# A nanobody interface with a KEOPS Pcc1-like subunit

The target is the KEOPS complex Pcc1-like subunit from Methanosarcinales: MKLSSESVILMDDPEAVYRSILPELESTVTDRSSVDVEVRESSLVMRVSSDDIISMRSTLNTWLRLIQIAHDVCVVGRSAFKGA

The starting nanobody, numbered sequentially along its chain, is: EVQLVESGGGLVQPGGSLTLSCAASGFTISNYVMAWYRQAPGKKRELVAGITPRGRTVYMDSVKGRFTISRDNAKNSVYLQMNSLRAEDTAVYYCATDLNNYGLLISSDGPPLWGQGTLVTVSS

Structure prediction before any mutation:
């Protein structure tokens, strides 16, 4: 039985964060669970399908942490290149 | 002491309007995504609207065009203007943020910082 979850993640620069996590999405998607990330104007929508609640929580925690880190890096990186 | 305090709830007729206010203390809202959630009896808490540090907004589909979220960083406050209210809008409304995530808010679960809530009742 598959469980599904949808998380809306509000932020200023969802496109930049998406591009930062894209390599991870491509490298991780194959076998463990289904993770889909959609870019919207002021948010990312993350959908996870998983086999049970323990796997669901683990997948969510992993990807939400990755998105947080990518967001922090994108914010710092954007400031560093503003004057260029 | 970190707090969010909601106000402005009350009883209103269908088609009416209310303005909700959220006053933050103990931290500065400037770098945080601020949001309004609501919870009707027997239902899950759901995101109503959110506003980013740069003022970008997100609304749930059923309130789009009727509700407007705004922020006033100088007053350390967030507002929700609710127009054309419907019975289905009856709920406790909560102001919320996540102090561990600058510029980002995850809507789905886990308690970020919440206020006590303010009750909005839409009834004839």
């Amino acid at each position: 039985m598959k469980l599904s979850s949808e998380s809306v993640i509000l932020m200023d620069d969802p496109e930049a964060v998406y591009r930062s996590i894209l390599p991870e999405l491509e490298s991780t998607v194959t076998d463990r669970s289904s993770v889909d990330v959609e870019v919207r104007e002021s948010s990312l929508v993350m959908r996870v399908s998983s086999d049970d609640i323990i796997s669901m929580r683990s997948t969510l925690n992993t990807w939400l942490r990755l998105i947080q880190i990518a967001h922090d890096v994108c914010v710092v990186g954007r400031s560093a290149f503003k004057g260029a | 002491e970190v707090q969010l305090v909601e106000s402005g709830g009350g009883l209103v007729q269908p088609g009416g309007s209310l303005t909700l206010s959220c006053a933050a203390s103990g931290f500065t809202i400037s770098n945080y995504v601020m949001a309004w959630y609501r919870q009707a009896p027997g239902k899950k808490r759901e995101l109503v609207a959110g506003i980013t540090p740069r003022g970008r907004t997100v609304y749930m589909d059923s309130v789009k065009g009727r509700f407007t979220i705004s922020r006033d960083n100088a007053k350390n406050s967030v507002y929700l203007q609710m127009n054309s209210l419907r019975a289905e809008d009856t709920a406790v409304y909560y102001c919320a943020t996540d102090l561990n995530n600058y510029g980002l808010l995850i809507s789905s679960d886990g308690p970020p910082l919440w206020g006590q809530g303010t009750l909005v009742t839409v009834s004839s």

All structures and binding outcomes here are computed predictions, not measurements.

## CDR2 beside the target's Asp12 loop

With T52W, R56N and N101D, binding is expected to fall far below that of the starting design. Binder Thr52 originally packs against target Met11 and Asp12 and hydrogen-bonds to Asp12. Tryptophan may be too bulky here, but the variant cannot be placed reliably on the target.

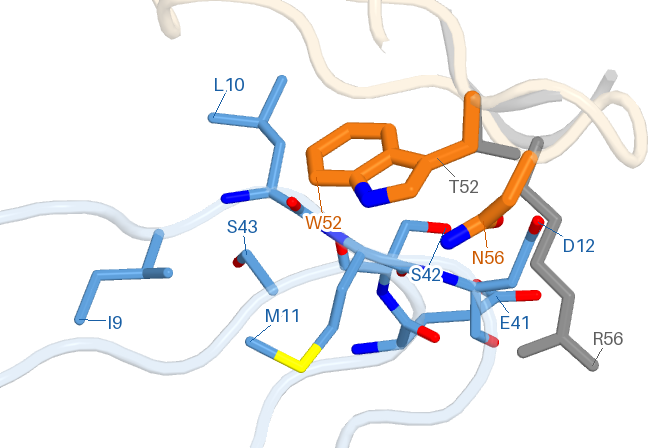
R56N and T52W overlaid on the earlier pose near target Asp12 and Glu41, with old side chains gray, new ones orange and target residues blue. Here and below, any dashes link polar atoms that lie close in one sampled model; the text goes by what most predictions agree on, which may be fewer bonds.

Combining T52W, P53H and L105M greatly weakens predicted affinity. Again, no reliable complex emerges. Both variants replace binder Thr52 with tryptophan, which casts suspicion on that swap without isolating it.

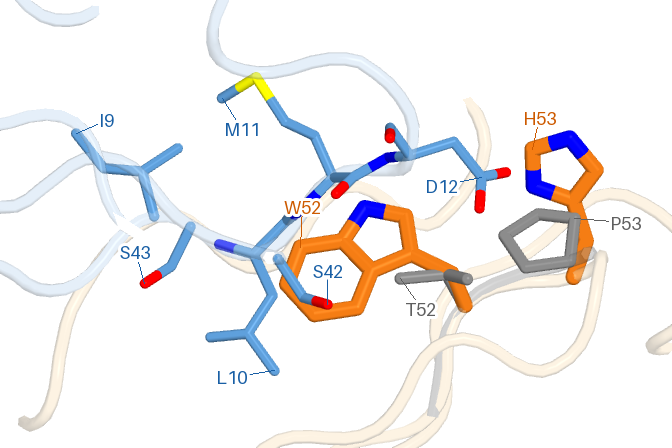
T52W and P53H overlaid on the earlier pose near target Met11 and Asp12.

## CDR3 along the target's strand and helix

Modelling N101Y with S107V suggests better binding, and this variant becomes the working design. Binder Val107 gives up one of serine's hydrogen bonds but keeps the backbone pairing with target Val8 and adds packing against Leu10, plausibly suiting this nonpolar strand. Binder Tyr101 only grazes the helix, while neighbouring Tyr102 gains a backbone hydrogen bond to target Gln68. Either swap could be responsible.

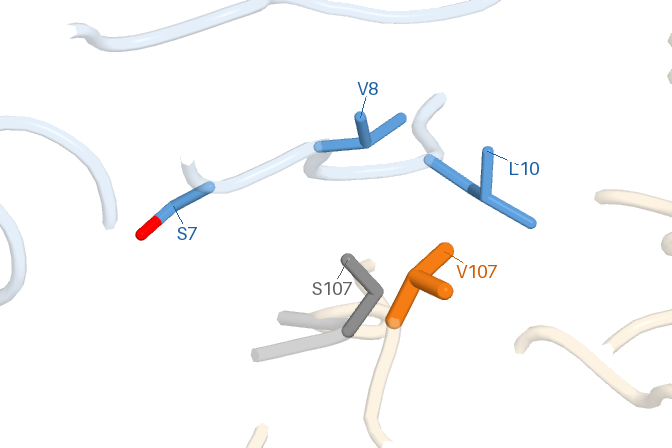
S107V beside target Ser7, Val8 and Leu10.

Once G103K and V107L are introduced, binding is expected to decrease relative to the working design. Binder Leu107 keeps valine's contacts, and Lys103 engages target His71 and Val75. However, binder Tyr102 and Leu104 lose their contacts with target Gln68, which may outweigh the gains here and in CDR2.

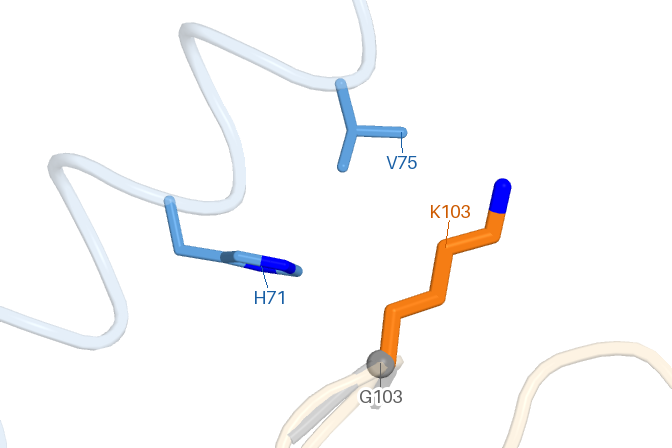
G103K beside target His71 and Val75.

## The CDR2 arginines and nearby positions

The pair V33M and R56S weakens predicted affinity. Binder Met33 rests on target Leu10 as valine does. Ser56, probably too short, lacks arginine's salt bridge to target Glu15 and hydrogen bond to the Glu41 backbone. Binder Arg54 also loses its salt bridge to target Asp13.

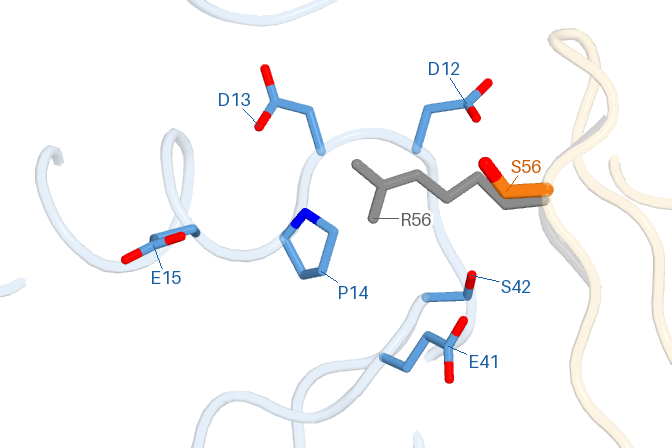
R56S near target Asp12, Glu15, Glu41 and Ser42.

Modelling R54I, R56N and G103W suggests much poorer binding. Binder Ile54 cannot keep the salt bridge to target Asp13, and Asn56 trades arginine's contacts for a hydrogen bond to target Asp12. Binder Trp103 lies against the helix, perhaps displacing its own loop, since Tyr102 loses its bond to target Gln68 and Leu104 leaves target His71.

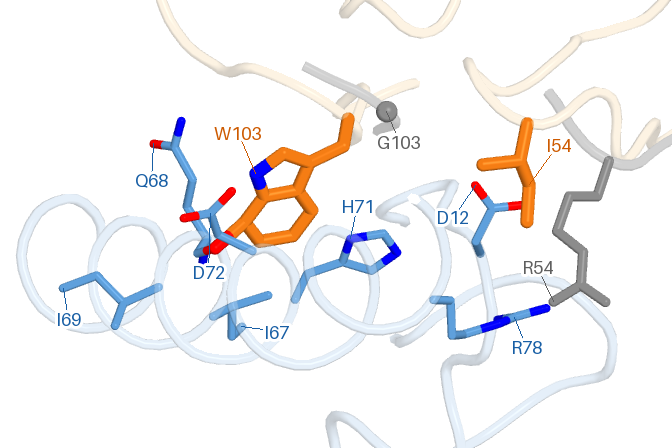
G103W and R54I with target Asp12, Gln68, His71 and Arg78.

With P53M, R56S and G103E, binding is expected to drop sharply. Binder Met53, like proline, only brushes target Asp12, while Ser56 again forfeits arginine's polar contacts. Binder Glu103 packs against target His71, and the bond from Tyr102 to target Gln68 disappears once more, suggesting that glycine at 103 helps the loop sit closely.

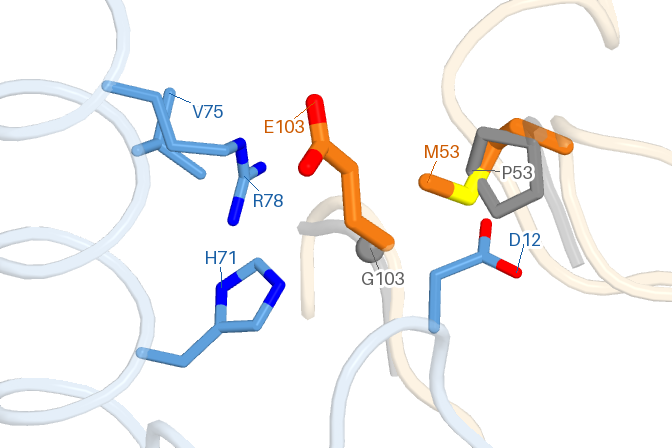
G103E and P53M near target Asp12, His71 and Val75.

## The flanks of CDR3

Together, Y102P, S108N and P112L improve predicted affinity and are carried forward. Binder Pro102 retains the backbone bond to target Gln68, though not the one to His71, and may stiffen the loop. Binder Asn108 hydrogen-bonds to the backbone of target Glu6 and Val8, where serine has no lasting contact. Position 112 stays off the target, and no single swap can be credited.

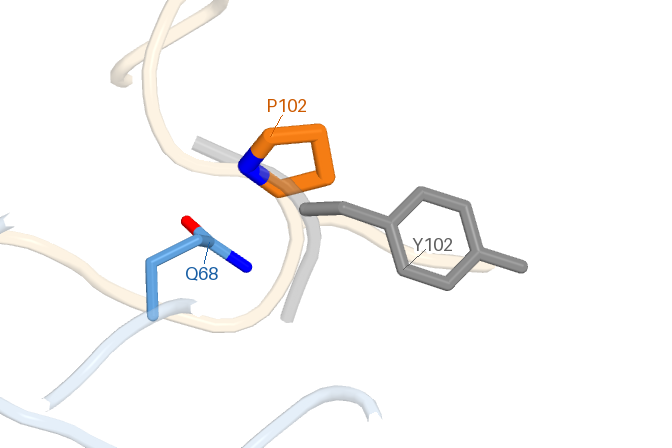
Y102P beside target Gln68.

Modelling I29F, N100G and G110P suggests essentially unchanged binding, so the working design stands. Binder positions 29 and 110 make no stable contact before or after, and position 100 only skims target Gln68.

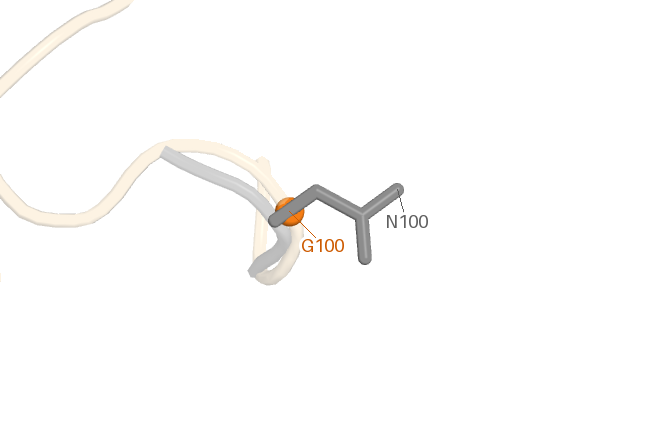
N100G, with no target residue close enough to draw.

When I29F and N100G come with P111R instead, binding is expected to increase, and all three enter the working design. Binder Phe29 and Arg111 have no lasting target contact, Gly100 grazes target Arg65 and Gln68, and binder Asn108 loses its bond to target Val8. The previous variant points to adding Arg111 or keeping Gly110, but the contacts do not explain the gain.

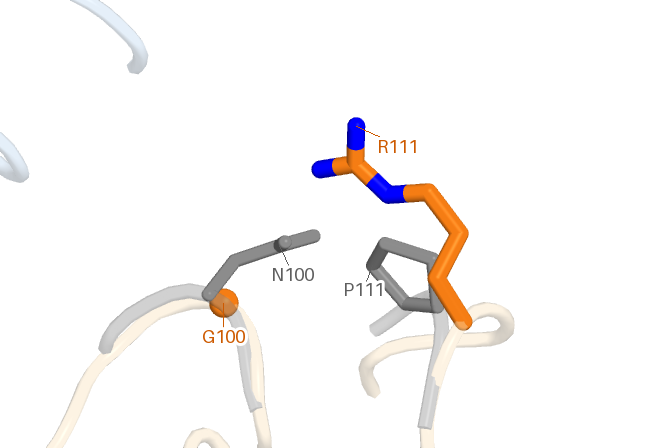
N100G and P111R, with no target residue close enough to draw.

## Polar partners in the target's loop and helix

The swaps R54E, R56N and V107I leave predicted affinity about level and are not kept. Binder Glu54 exchanges a salt bridge with target Asp13 for one with Arg78, but sits near the like charge of Asp12. Binder Asn56 bonds to target Asp12 instead of Glu41, and Ile107 preserves valine's contacts. With both charges nearby, the trades may cancel.

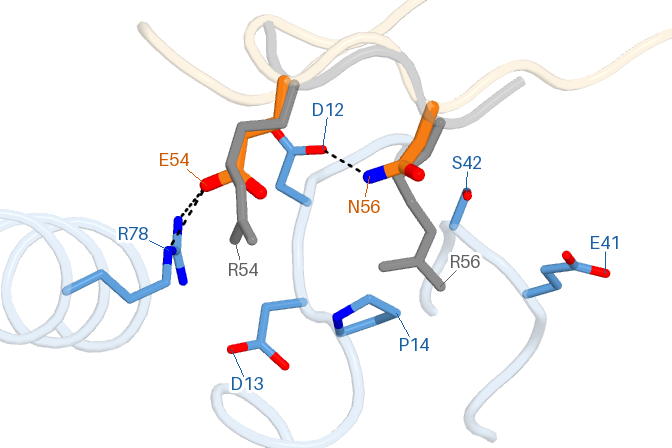
R54E and R56N near target Asp12, Asp13, Glu41 and Arg78.

Modelling Y101T with G103L suggests far poorer binding. Binder Tyr101 by now packs against target Leu64 and Arg65, whereas threonine meets Gln68 instead. Binder Leu103 reaches target His71 and Val75, but Pro102, Leu104 and Leu105 lose contacts with target Gln68, Met11 and Leu10, respectively. A side chain at 103 again appears to unsettle its neighbours.

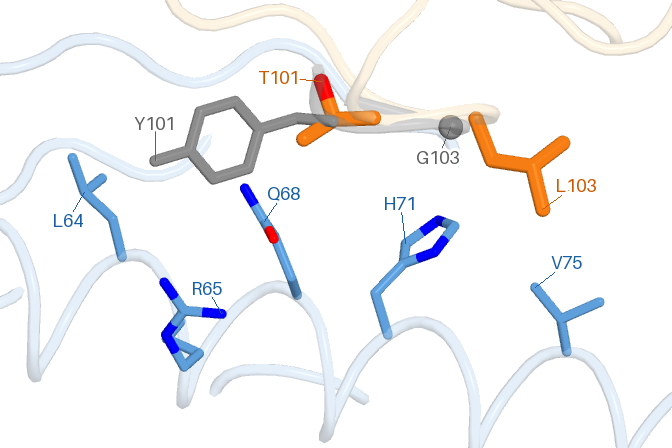
G103L and Y101T along target Leu64, Arg65, Gln68, His71 and Val75.

## The nonpolar centre and its rim

Once D98Q, L105I and G110P are made, binding is expected to decrease. Binder Ile105 keeps leucine's backbone bond and packing with target Leu10, and positions 98 and 110 remain without stable contacts. The contacts leave this loss unexplained.

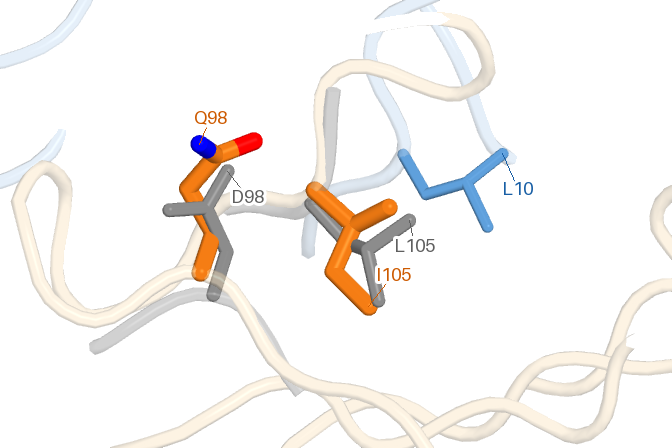
L105I and D98Q, shown with target Leu10.

The set T52K, G100A and Y101E greatly weakens predicted affinity and yields no dependable complex. Lysine may fit poorly where binder Thr52 meets target Met11 and Asp12, despite its favourable charge, and glutamate lacks the ring that Tyr101 offers target Leu64 and Arg65.

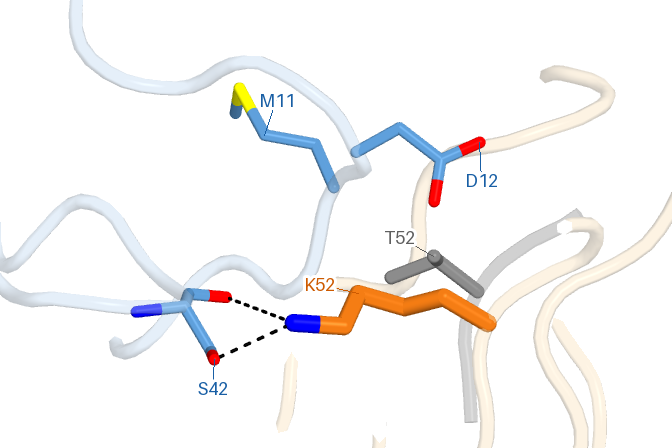
T52K near target Met11, Asp12 and Ser42.

Modelling G55R, Y101F and L104D suggests much poorer binding, with no trustworthy placement. In the working design, binder Leu104 nestles among target Ile9, Met11, Gln68 and His71. Burying aspartate there is probably costly, although losing the binder's flexible Gly55 or its Tyr101 hydroxyl may contribute.

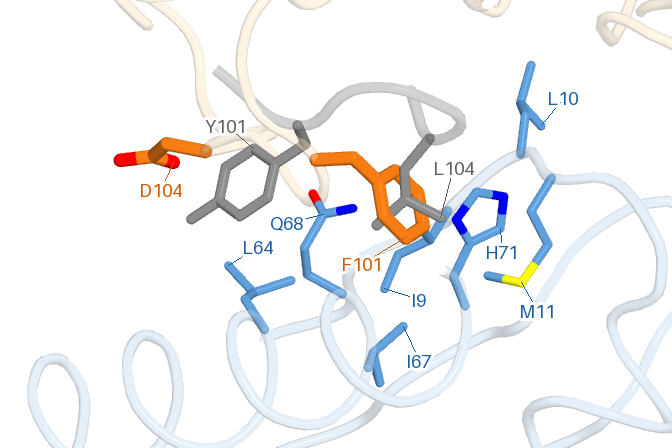
L104D and Y101F overlaid on the earlier pose near target Ile9, Met11, Leu64 and His71.

With P53K, R54D and L105Y, binding is expected to fall steeply. Binder Asp54 loses the salt bridge to target Asp13 and faces the like charge of Asp12, without the bridge to Arg78 that glutamate makes. Binder Lys53 adds only glancing contacts. Tyr105 holds on to target Leu10 but may crowd binder Val107, which loses its packing there.

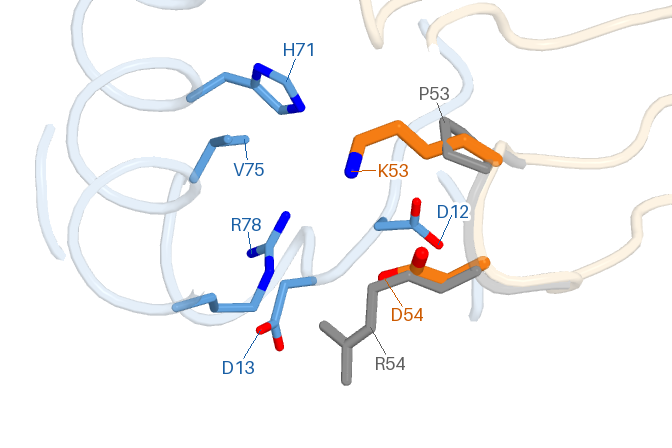
R54D and P53K near target Asp12, Asp13, His71 and Arg78.

Pairing Y101N with L104I weakens predicted affinity. Binder Ile104 keeps leucine's partners, while Asn101 leaves target Leu64 and Arg65 to bond with Gln68. Binder Pro102 loses its own bond to that residue, and a new one from Gly103 to target His71 apparently fails to compensate.

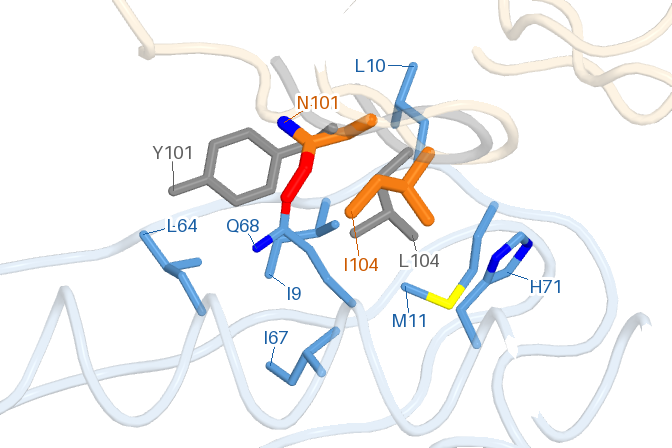
L104I and Y101N near target Ile9, Leu64, Gln68 and His71.

Modelling P53E, L104Q and L105F suggests far poorer binding. Binder Glu53 hydrogen-bonds to target His71 but brings negative charge near Asp12. Binder Gln104 loses packing against target His71 and puts a polar group beside Ile9 and Met11. Both could be costly, whereas binder Phe105 keeps leucine's contacts.

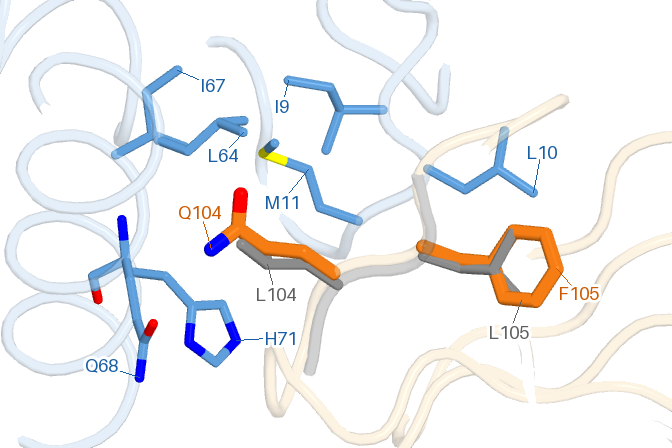
L104Q and L105F near target Ile9, Leu10, Met11 and His71.

## The interface as a whole

The best design carries I29F, N100G, N101Y, Y102P, S107V, S108N, P111R and P112L, and is predicted to bind far better than the start: EVQLVESGGGLVQPGGSLTLSCAASGFTFSNYVMAWYRQAPGKKRELVAGITPRGRTVYMDSVKGRFTISRDNAKNSVYLQMNSLRAEDTAVYYCATDLGYPGLLIVNDGRLLWGQGTLVTVSS

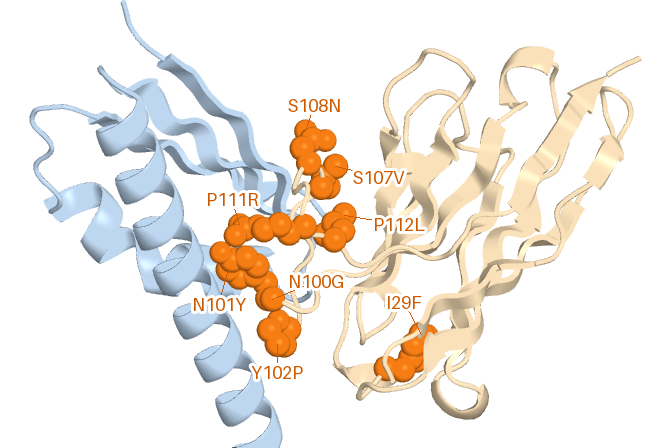
The final complex, with the target pale blue, the binder pale orange and side chains that differ from the start as orange spheres.

The predictions favour a CDR3 that pairs its backbone with the target strand, binder 105 with target Leu10 and binder 107 with target Val8. They favour aliphatic side chains at binder 104 to 107, with binder Val33 and Val58 also covering target Leu10. Along the helix, they favour Tyr101 against target Leu64 and Arg65, Pro102 bonded to target Gln68, and glycine at 103. In CDR2, they favour a small hydrogen-bonding Thr52, a residue at 54 able to form a salt bridge, and a polar one at 56 long enough to reach the target's loops.

Because swaps always come in groups, the cautions are inferences. The predictions disfavour bulk at binder 52, serine at 56, small polar residues at 101, larger residues at 103, and polar or charged side chains at 104.